Side-chain swaps in a minibinder for translation initiation factor IF-1

The target was translation initiation factor IF-1, with this sequence: MSKSEVIEVEAQVVQALPNTMFRCEFELGGKKHMVLTHIAGRLRKNFIRILPGDNVRLELSPYDLTRGRITRRL

The starting design was a 74-residue minibinder: SLEIELREAQTILRKLKEAKAQLEARFEREKAAGLLSDEEIEEYEDQLEAQALMIALFKRRIARYKALVAAQNQ

Co-folded model of the target and the binder:
């Protein structure tokens, strides 16, 4: 995804899943929306640990708001 | 720059609208064919609602950027 094709949101990690995936939620319009995410390679290479309850920045594709990439622990 | 950010937001909005139209068409086809459980219908409806809210957000962001660009050019 190029920079011009991603939506950035702040979200909270709800559940850690196998294979460095995470279920996160973000708020939009007063409602919570669940996102299945994977961790960005930079965070993995730097051994950044993501845990339930953490606040994170996500990149979402305009084409599928239910999937995203964690780019930063906040 | 504001002009670059405006163009990027407009690109994201166009892609969001394309994605919503495609998801609506798929939902209608599958629903008419009797292929969806009640849970799957709810999942489609939740996704479409999130897309509509994100479209509204980007429409407001674009309007704001247009006003700032106009003020910058005065």
């Amino acid at each position: 995804m190029s920079k011009s094709e991603v939506i950035e949101v702040e979200a909270q990690v709800v559940q850690a899943l196998p294979n460095t995936m995470f279920r996160c939620e973000f708020e939009l319009g007063g409602k919570k929306h669940m996102v299945l995410t994977h961790i960005a390679g930079r965070l993995r290479k730097n051994f950044i640990r993501i845990l339930p309850g953490d606040n994170v920045r996500l990149e979402l594709s305009p084409y599928d708001l239910t999937r995203g990439r964690i780019t930063r622990r906040l | 720059s504001l002009e670059i950010e405006l163009r990027e937001a407009q690109t994201i909005l166009r892609k969001l609208k394309e994605a919503k139209a495609q998801l609506e068409a798929r939902f209608e086809r599958e629903k008419a064919a009797g292929l969806l459980s009640d849970e799957e219908i709810e999942e489609y409806e939740d996704q479409l609602e999130a897309q509509a809210l994100m479209i509204a957000l980007f429409k407001r962001r674009i309007a704001r950027y247009k006003a700032l660009v106009a003020a910058q050019n005065q």

The site combined the target's strand residues Ile7, Phe26, Leu28, Lys31 and His33 with loops near its N-terminus and around Pro62 to Thr66. The binder faced it with two helices, presenting Ile12, Lys15, Leu16 and Ala19 from helix 1, and Gln47, Glu49, Ala50, Leu53, Met54 and Phe58 from helix 2.

No experiment stands behind these structures or binding outcomes; all are computed predictions. Each variant was made from the running best, initially the starting design, and compared with it.

When I12Y+A50M was introduced, predicted binding was greatly weakened. The binder's Ile12 had rested against target Ile7, and its Ala50 against target His33. The variant could not be placed reliably on the target, so there were no new contacts to inspect. Both swaps added bulk, and either might have crowded the interface.

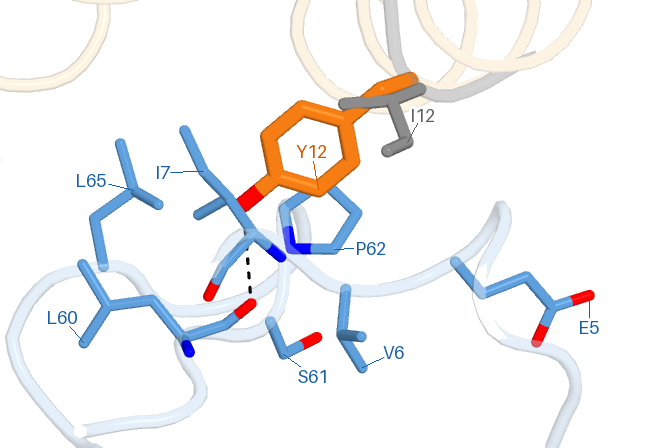
I12Y near target Ile7, Pro62 and Leu65, with the old side chain in gray, the new one in orange and target residues in blue. These views use one predicted model apiece and draw its polar contacts as dashes; the discussion ignores those that don't recur across predictions.

The I12A variant was predicted to bind far worse. Alanine removed most of the side chain that had met target Ile7, and no dependable binding arrangement emerged. Since the swap came alone, it suggested that this hydrophobic contact was an important anchor for helix 1.

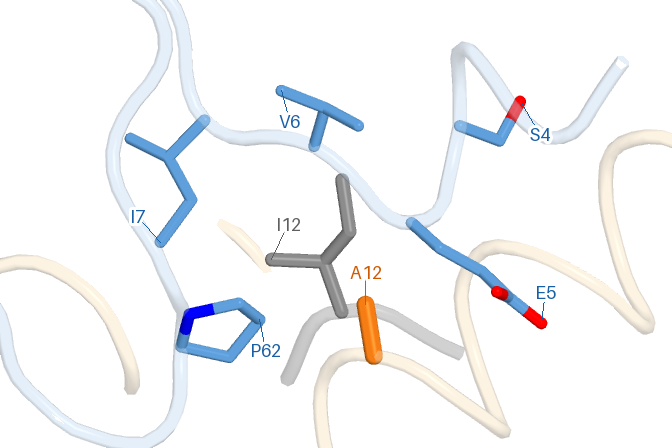
I12A beside target Ser4, Ile7 and Pro62.

Against the target, the L16E form performed far worse than the running best in the prediction. The binder's Leu16 had nestled among target Ile7, Pro62 and Leu65, while the glutamate version had no trustworthy placement. Burying a charge among these nonpolar groups would probably cost it its surrounding water with little in return.

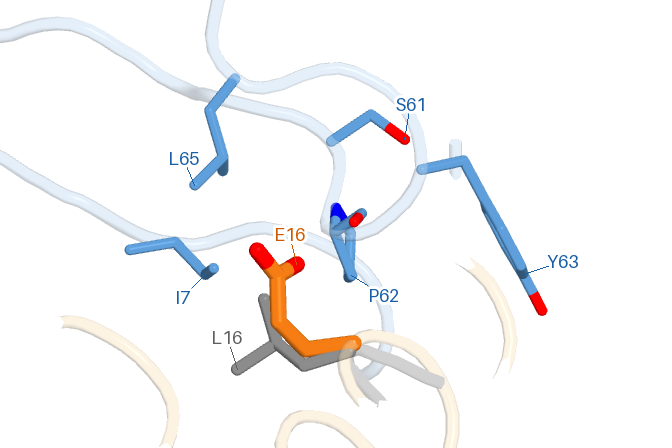
L16E, overlaid on the earlier design's pose, with target Ile7, Pro62 and Leu65.

The computed outcome of M54S was a strongly destabilized complex. The binder's Met54 had reached from helix 2 to target Ile7, Phe26, Leu28 and Leu65. With serine, the binding geometry became uncertain. A short polar side chain probably could not cover the greasy patch that the long, flexible methionine had spanned.

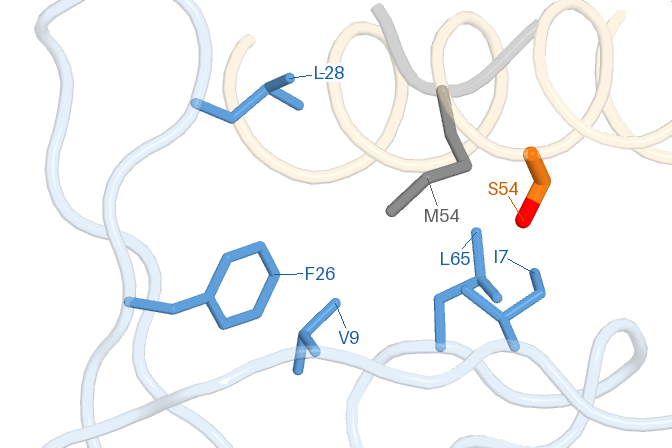
M54S facing target Ile7, Phe26, Leu28 and Leu65.

If K15V+L16A were made, binding would be severely compromised, according to the prediction. The binder's Lys15 had formed a salt bridge with target Glu5 and leaned on Pro62 and Tyr63, next to the patch covered by binder Leu16. No convincing complex formed in the model, and the lost charge and lost bulk could not be weighed separately.

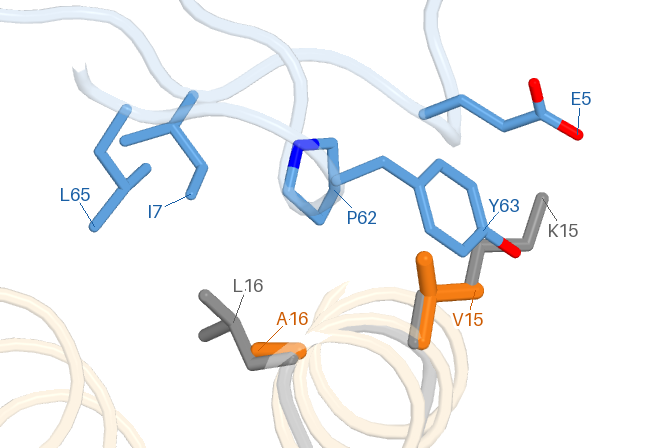
K15V+L16A, overlaid on the earlier design's pose, with target Glu5, Ile7, Pro62 and Tyr63.

With E18T+F58D in place, expected binding fell sharply. The binder's Glu18 had only grazed target Tyr63, whereas its Phe58 had lain against Ile7. The variant's position on the target was unresolved. Trading an aromatic ring for a charge beside target Ile7 seemed the likelier cause, although the pair did not isolate it.

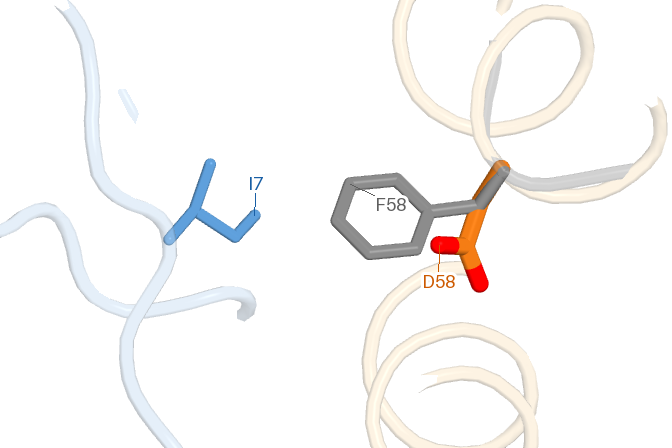
F58D, overlaid on the earlier design's pose, with target Ile7.

The K15I+L53N variant bound far worse in the model. Isoleucine could not keep the salt bridge from binder Lys15 to target Glu5, and asparagine put a polar amide where binder Leu53 had met target Leu28 and Gly29. Without a reliable structure, either change remained a possible explanation.

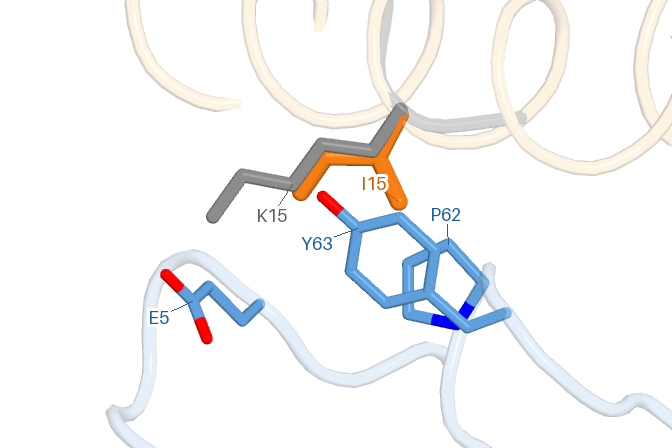
K15I, overlaid on the earlier design's pose, with target Glu5, Pro62 and Tyr63.

The A50L form was predicted to outperform the running best. The binder's Ala50 had reached only target His33, but leucine extended to Phe26 and Leu65 as well, apparently filling spare hydrophobic space. Elsewhere, binder Gln51 gained contact with target Leu65 and a hydrogen bond to the Pro62 backbone, while binder Glu18 gained a hydrogen bond to target Tyr63. A50L was carried forward.

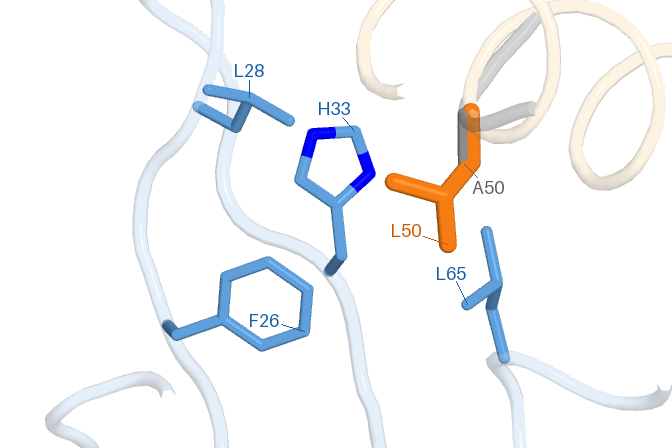
A50L among target Phe26, Leu28, His33 and Leu65.

The modelled effect of I12T+K15F was to destabilize the complex. The binder's Thr12 still touched target Ile7 and added a hydrogen bond to the Ser4 backbone. Its Phe15 lay against target Glu5, Pro62 and Tyr63 but could not form the lysine's salt bridge. The new hydrogen bond seemingly did not repay the lost charge, the reduced hydrophobic bulk at position 12, or both.

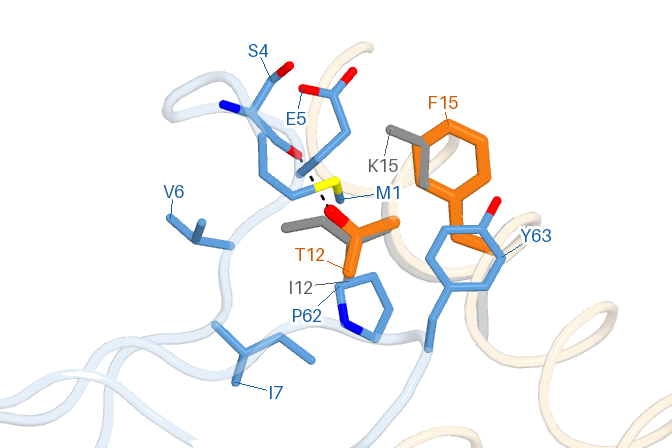
I12T+K15F with target Ser4, Glu5, Ile7, Pro62 and Tyr63.

If L16V+A19S were made, binding would be expected to suffer. The binder's shorter Val16 kept target Pro62 but no longer reached Ile7 or Leu65. Its Ser19 exchanged alanine's contact with target Tyr63 for a hydrogen bond to that residue's backbone. The hydrogen bonds from binder Glu18 and Gln51 also vanished, suggesting a looser fit along this target loop.

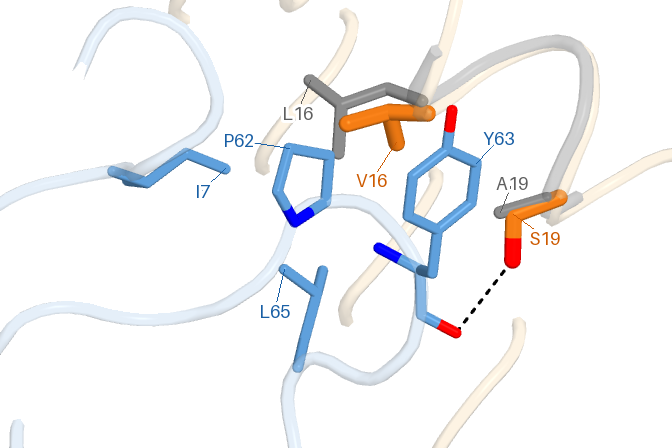
L16V+A19S beside target Ile7, Pro62, Tyr63 and Leu65.

When M54Q+F58M was introduced, computed binding dropped steeply. The binder's Met54 and Phe58 had both helped enclose target Ile7, and the variant gave no credible bound structure. Glutamine is about as long as methionine, so its polarity may have been the problem, though losing the ring at position 58 could also have mattered.

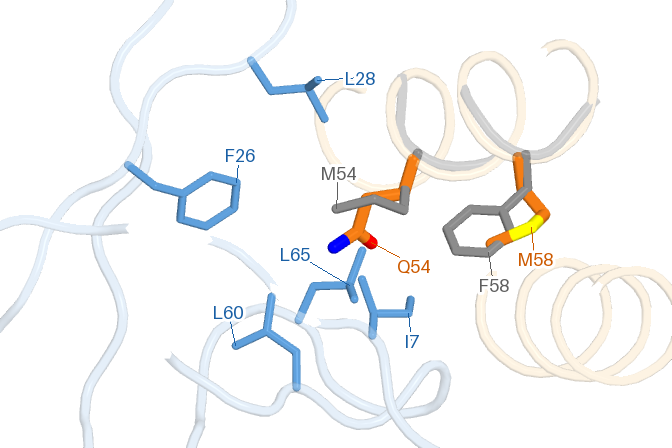
M54Q+F58M, overlaid on the earlier design's pose, with target Ile7, Phe26, Leu28 and Leu65.

The I12W variant was expected to bind far worse. The isoleucine's contact with target Ile7 gave way to an uncertain placement of the whole binder. Tiny alanine and bulky tryptophan had now each failed alone, suggesting that binder position 12 needed a particular size and shape as well as nonpolar character.

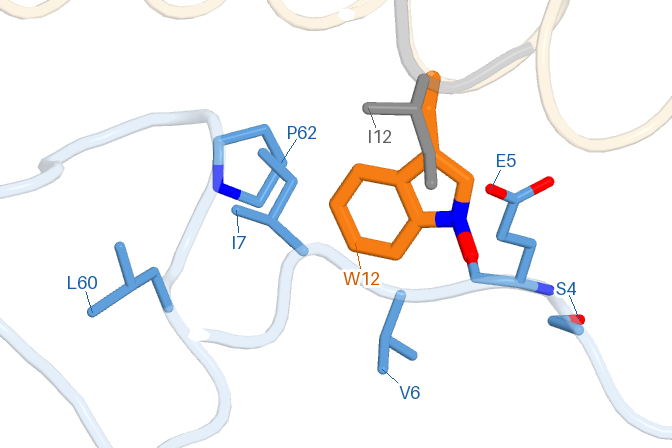
I12W near target Ser4, Ile7, Leu60 and Pro62.

The L50M+F58R form fared far worse than the running best in the calculation. The binder's Leu50 had contacted target Phe26, His33 and Leu65, and its Phe58 had covered Ile7; their replacements could not be located with confidence. A charge at position 58 was again a plausible cause, but methionine at 50 had also appeared in an earlier losing pair.

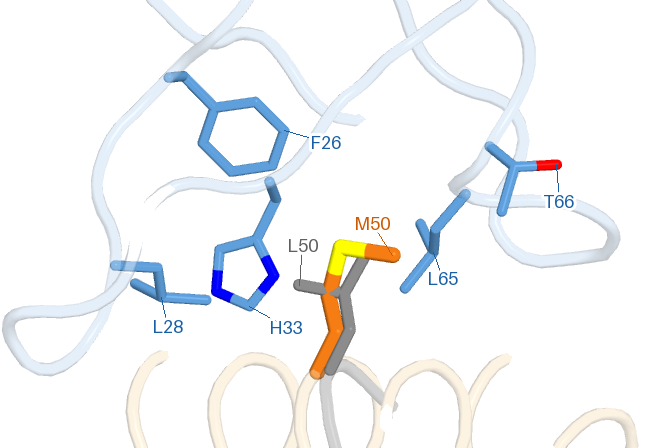
L50M with target Phe26, His33 and Leu65.

The predicted outcome of E8D+Q22M was a more stable complex. The binder's Glu8 had only brushed target Ser4, whereas the shorter Asp8 settled against it. Binder Thr11 and Ile12 also met that serine, and binder Lys15 traded its salt bridge with target Glu5 for a hydrogen bond to the Ser4 backbone. Binder position 22 made no lasting contact before or after. A closer fit to the target's N-terminal loop may explain the gain, though neither swap was tested alone. Both joined the running best.

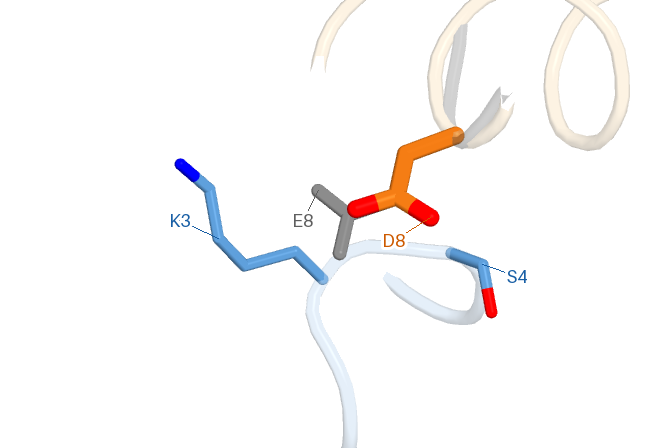
E8D next to target Lys3 and Ser4.

If L16T+L53T were made, predicted binding would be badly compromised. The binder's Thr16 only skimmed target Ile7 and Pro62 and missed Leu65, while its Thr53 kept target Leu28 but lost Gly29. Binder Lys15 returned from target Ser4 to its salt bridge with target Glu5, and the hydrogen bonds from binder Glu18 and Gln51 were lost. The shorter, more polar threonines probably left the hydrophobic patch poorly covered.

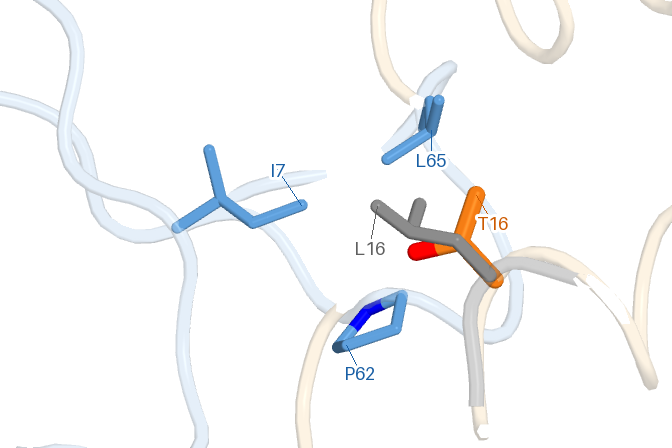
L16T facing target Ile7, Pro62 and Leu65.

When E5Q+K15V was introduced, modelled binding was much weaker. The binder's own Glu5 had formed a salt bridge with target Lys3, which neutral glutamine gave up. Binder Val15 stayed against target Pro62 and Tyr63 but lost the hydrogen bond to Ser4. Binder Thr11 left that serine too, and the hydrogen bonds from binder Glu18 and Gln51 disappeared. Together, these largely polar contacts appeared to matter considerably.

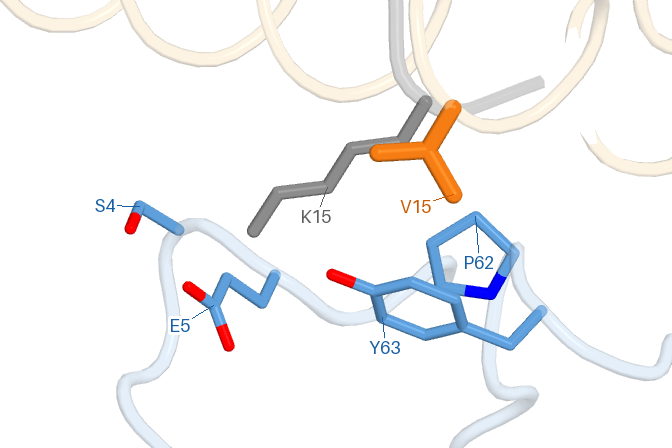
K15V with target Ser4, Glu5, Pro62 and Tyr63.

The A32G+L53A variant was predicted to bind about as well as the running best. Binder position 32 had no lasting target contact either way. Binder Ala53 kept target Leu28 but lost Gly29, while binder Leu57 and Met22 picked up target Leu28 and Tyr63 respectively, perhaps compensating. Neither swap was kept.

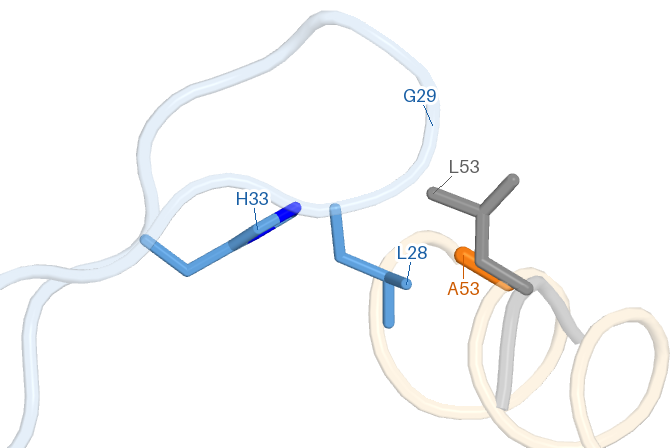
L53A beside target Leu28, Gly29 and His33.

The D46S+Q47R form performed better than the running best in the prediction. On helix 2, binder Arg47 leaned on target Thr66 as glutamine had, and position 46 made no lasting contact in either form, so the contacts did not explain the gain. Removing a negative charge and adding a positive one may have suited nearby target Asp64. Both swaps were carried forward.

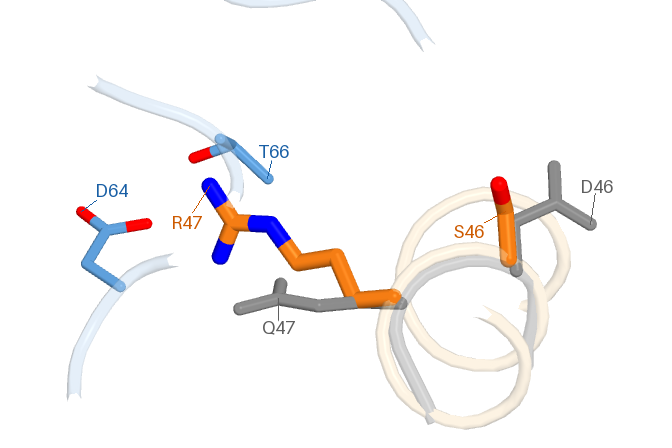
D46S+Q47R near target Asp64 and Thr66.

The computed outcome of E49Y+L50F was a less stable complex. The binder's Tyr49 still touched target Lys31 but gave up the glutamate's salt bridge. Its Phe50 kept target Phe26 and His33 while exchanging Leu65 for Leu28, and binder Leu53 left target Gly29. A new salt bridge from binder Arg47 to target Asp64 apparently did not offset these changes.

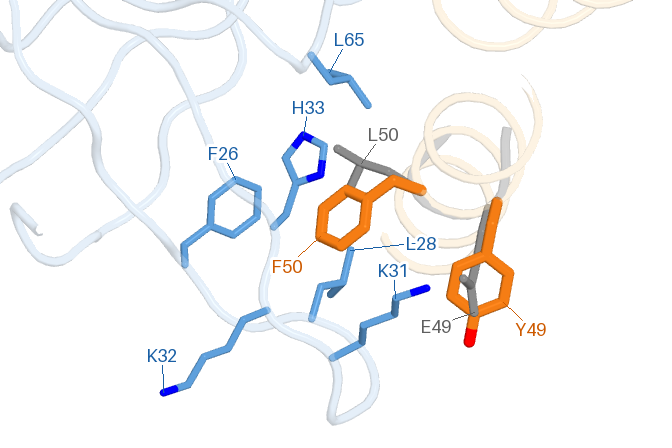
E49Y+L50F with target Phe26, Leu28, Lys31, His33 and Leu65.

The overall best design carried E8D+Q22M+D46S+Q47R+A50L. It had a confidently modelled interface and was predicted to bind far better than the start. Its sequence was: SLEIELRDAQTILRKLKEAKAMLEARFEREKAAGLLSDEEIEEYESRLELQALMIALFKRRIARYKALVAAQNQ

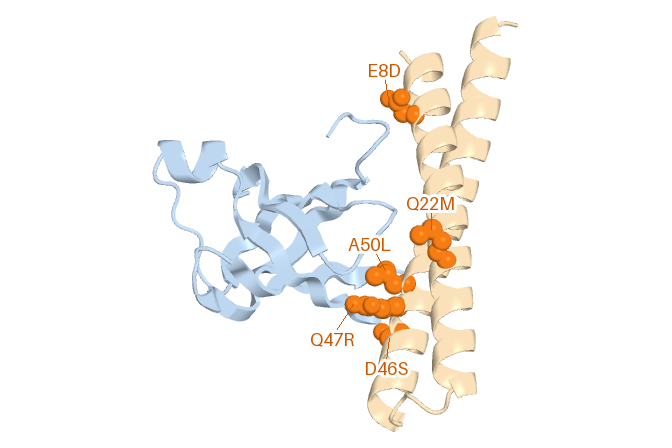
The whole final complex, with the target in pale blue, the binder in pale orange and side chains that differ from the start as orange spheres.

Above all, the predictions favored a well-fitted nonpolar cover for target Ile7, Phe26, Leu28, Pro62 and Leu65. On the binder, that meant a medium-sized isoleucine at 12, leucines at 16 and 50, a long methionine at 54 and, judging only from paired swaps, phenylalanine at 58. Position 53 seemed more forgiving of a small side chain, although both pairs that made it polar fared poorly.

Around that core, the favored binder kept Glu5 for target Lys3, Asp8 and Lys15 for target Ser4, Glu49 for target Lys31 and Gln51 for the target's Pro62 backbone, with Arg47 beside target Thr66. None of these was tested alone. The predictions argued against very small or very large residues at binder position 12, short or polar ones at 16 and 54, and probably also a charge at 58 or a nonpolar replacement for Lys15.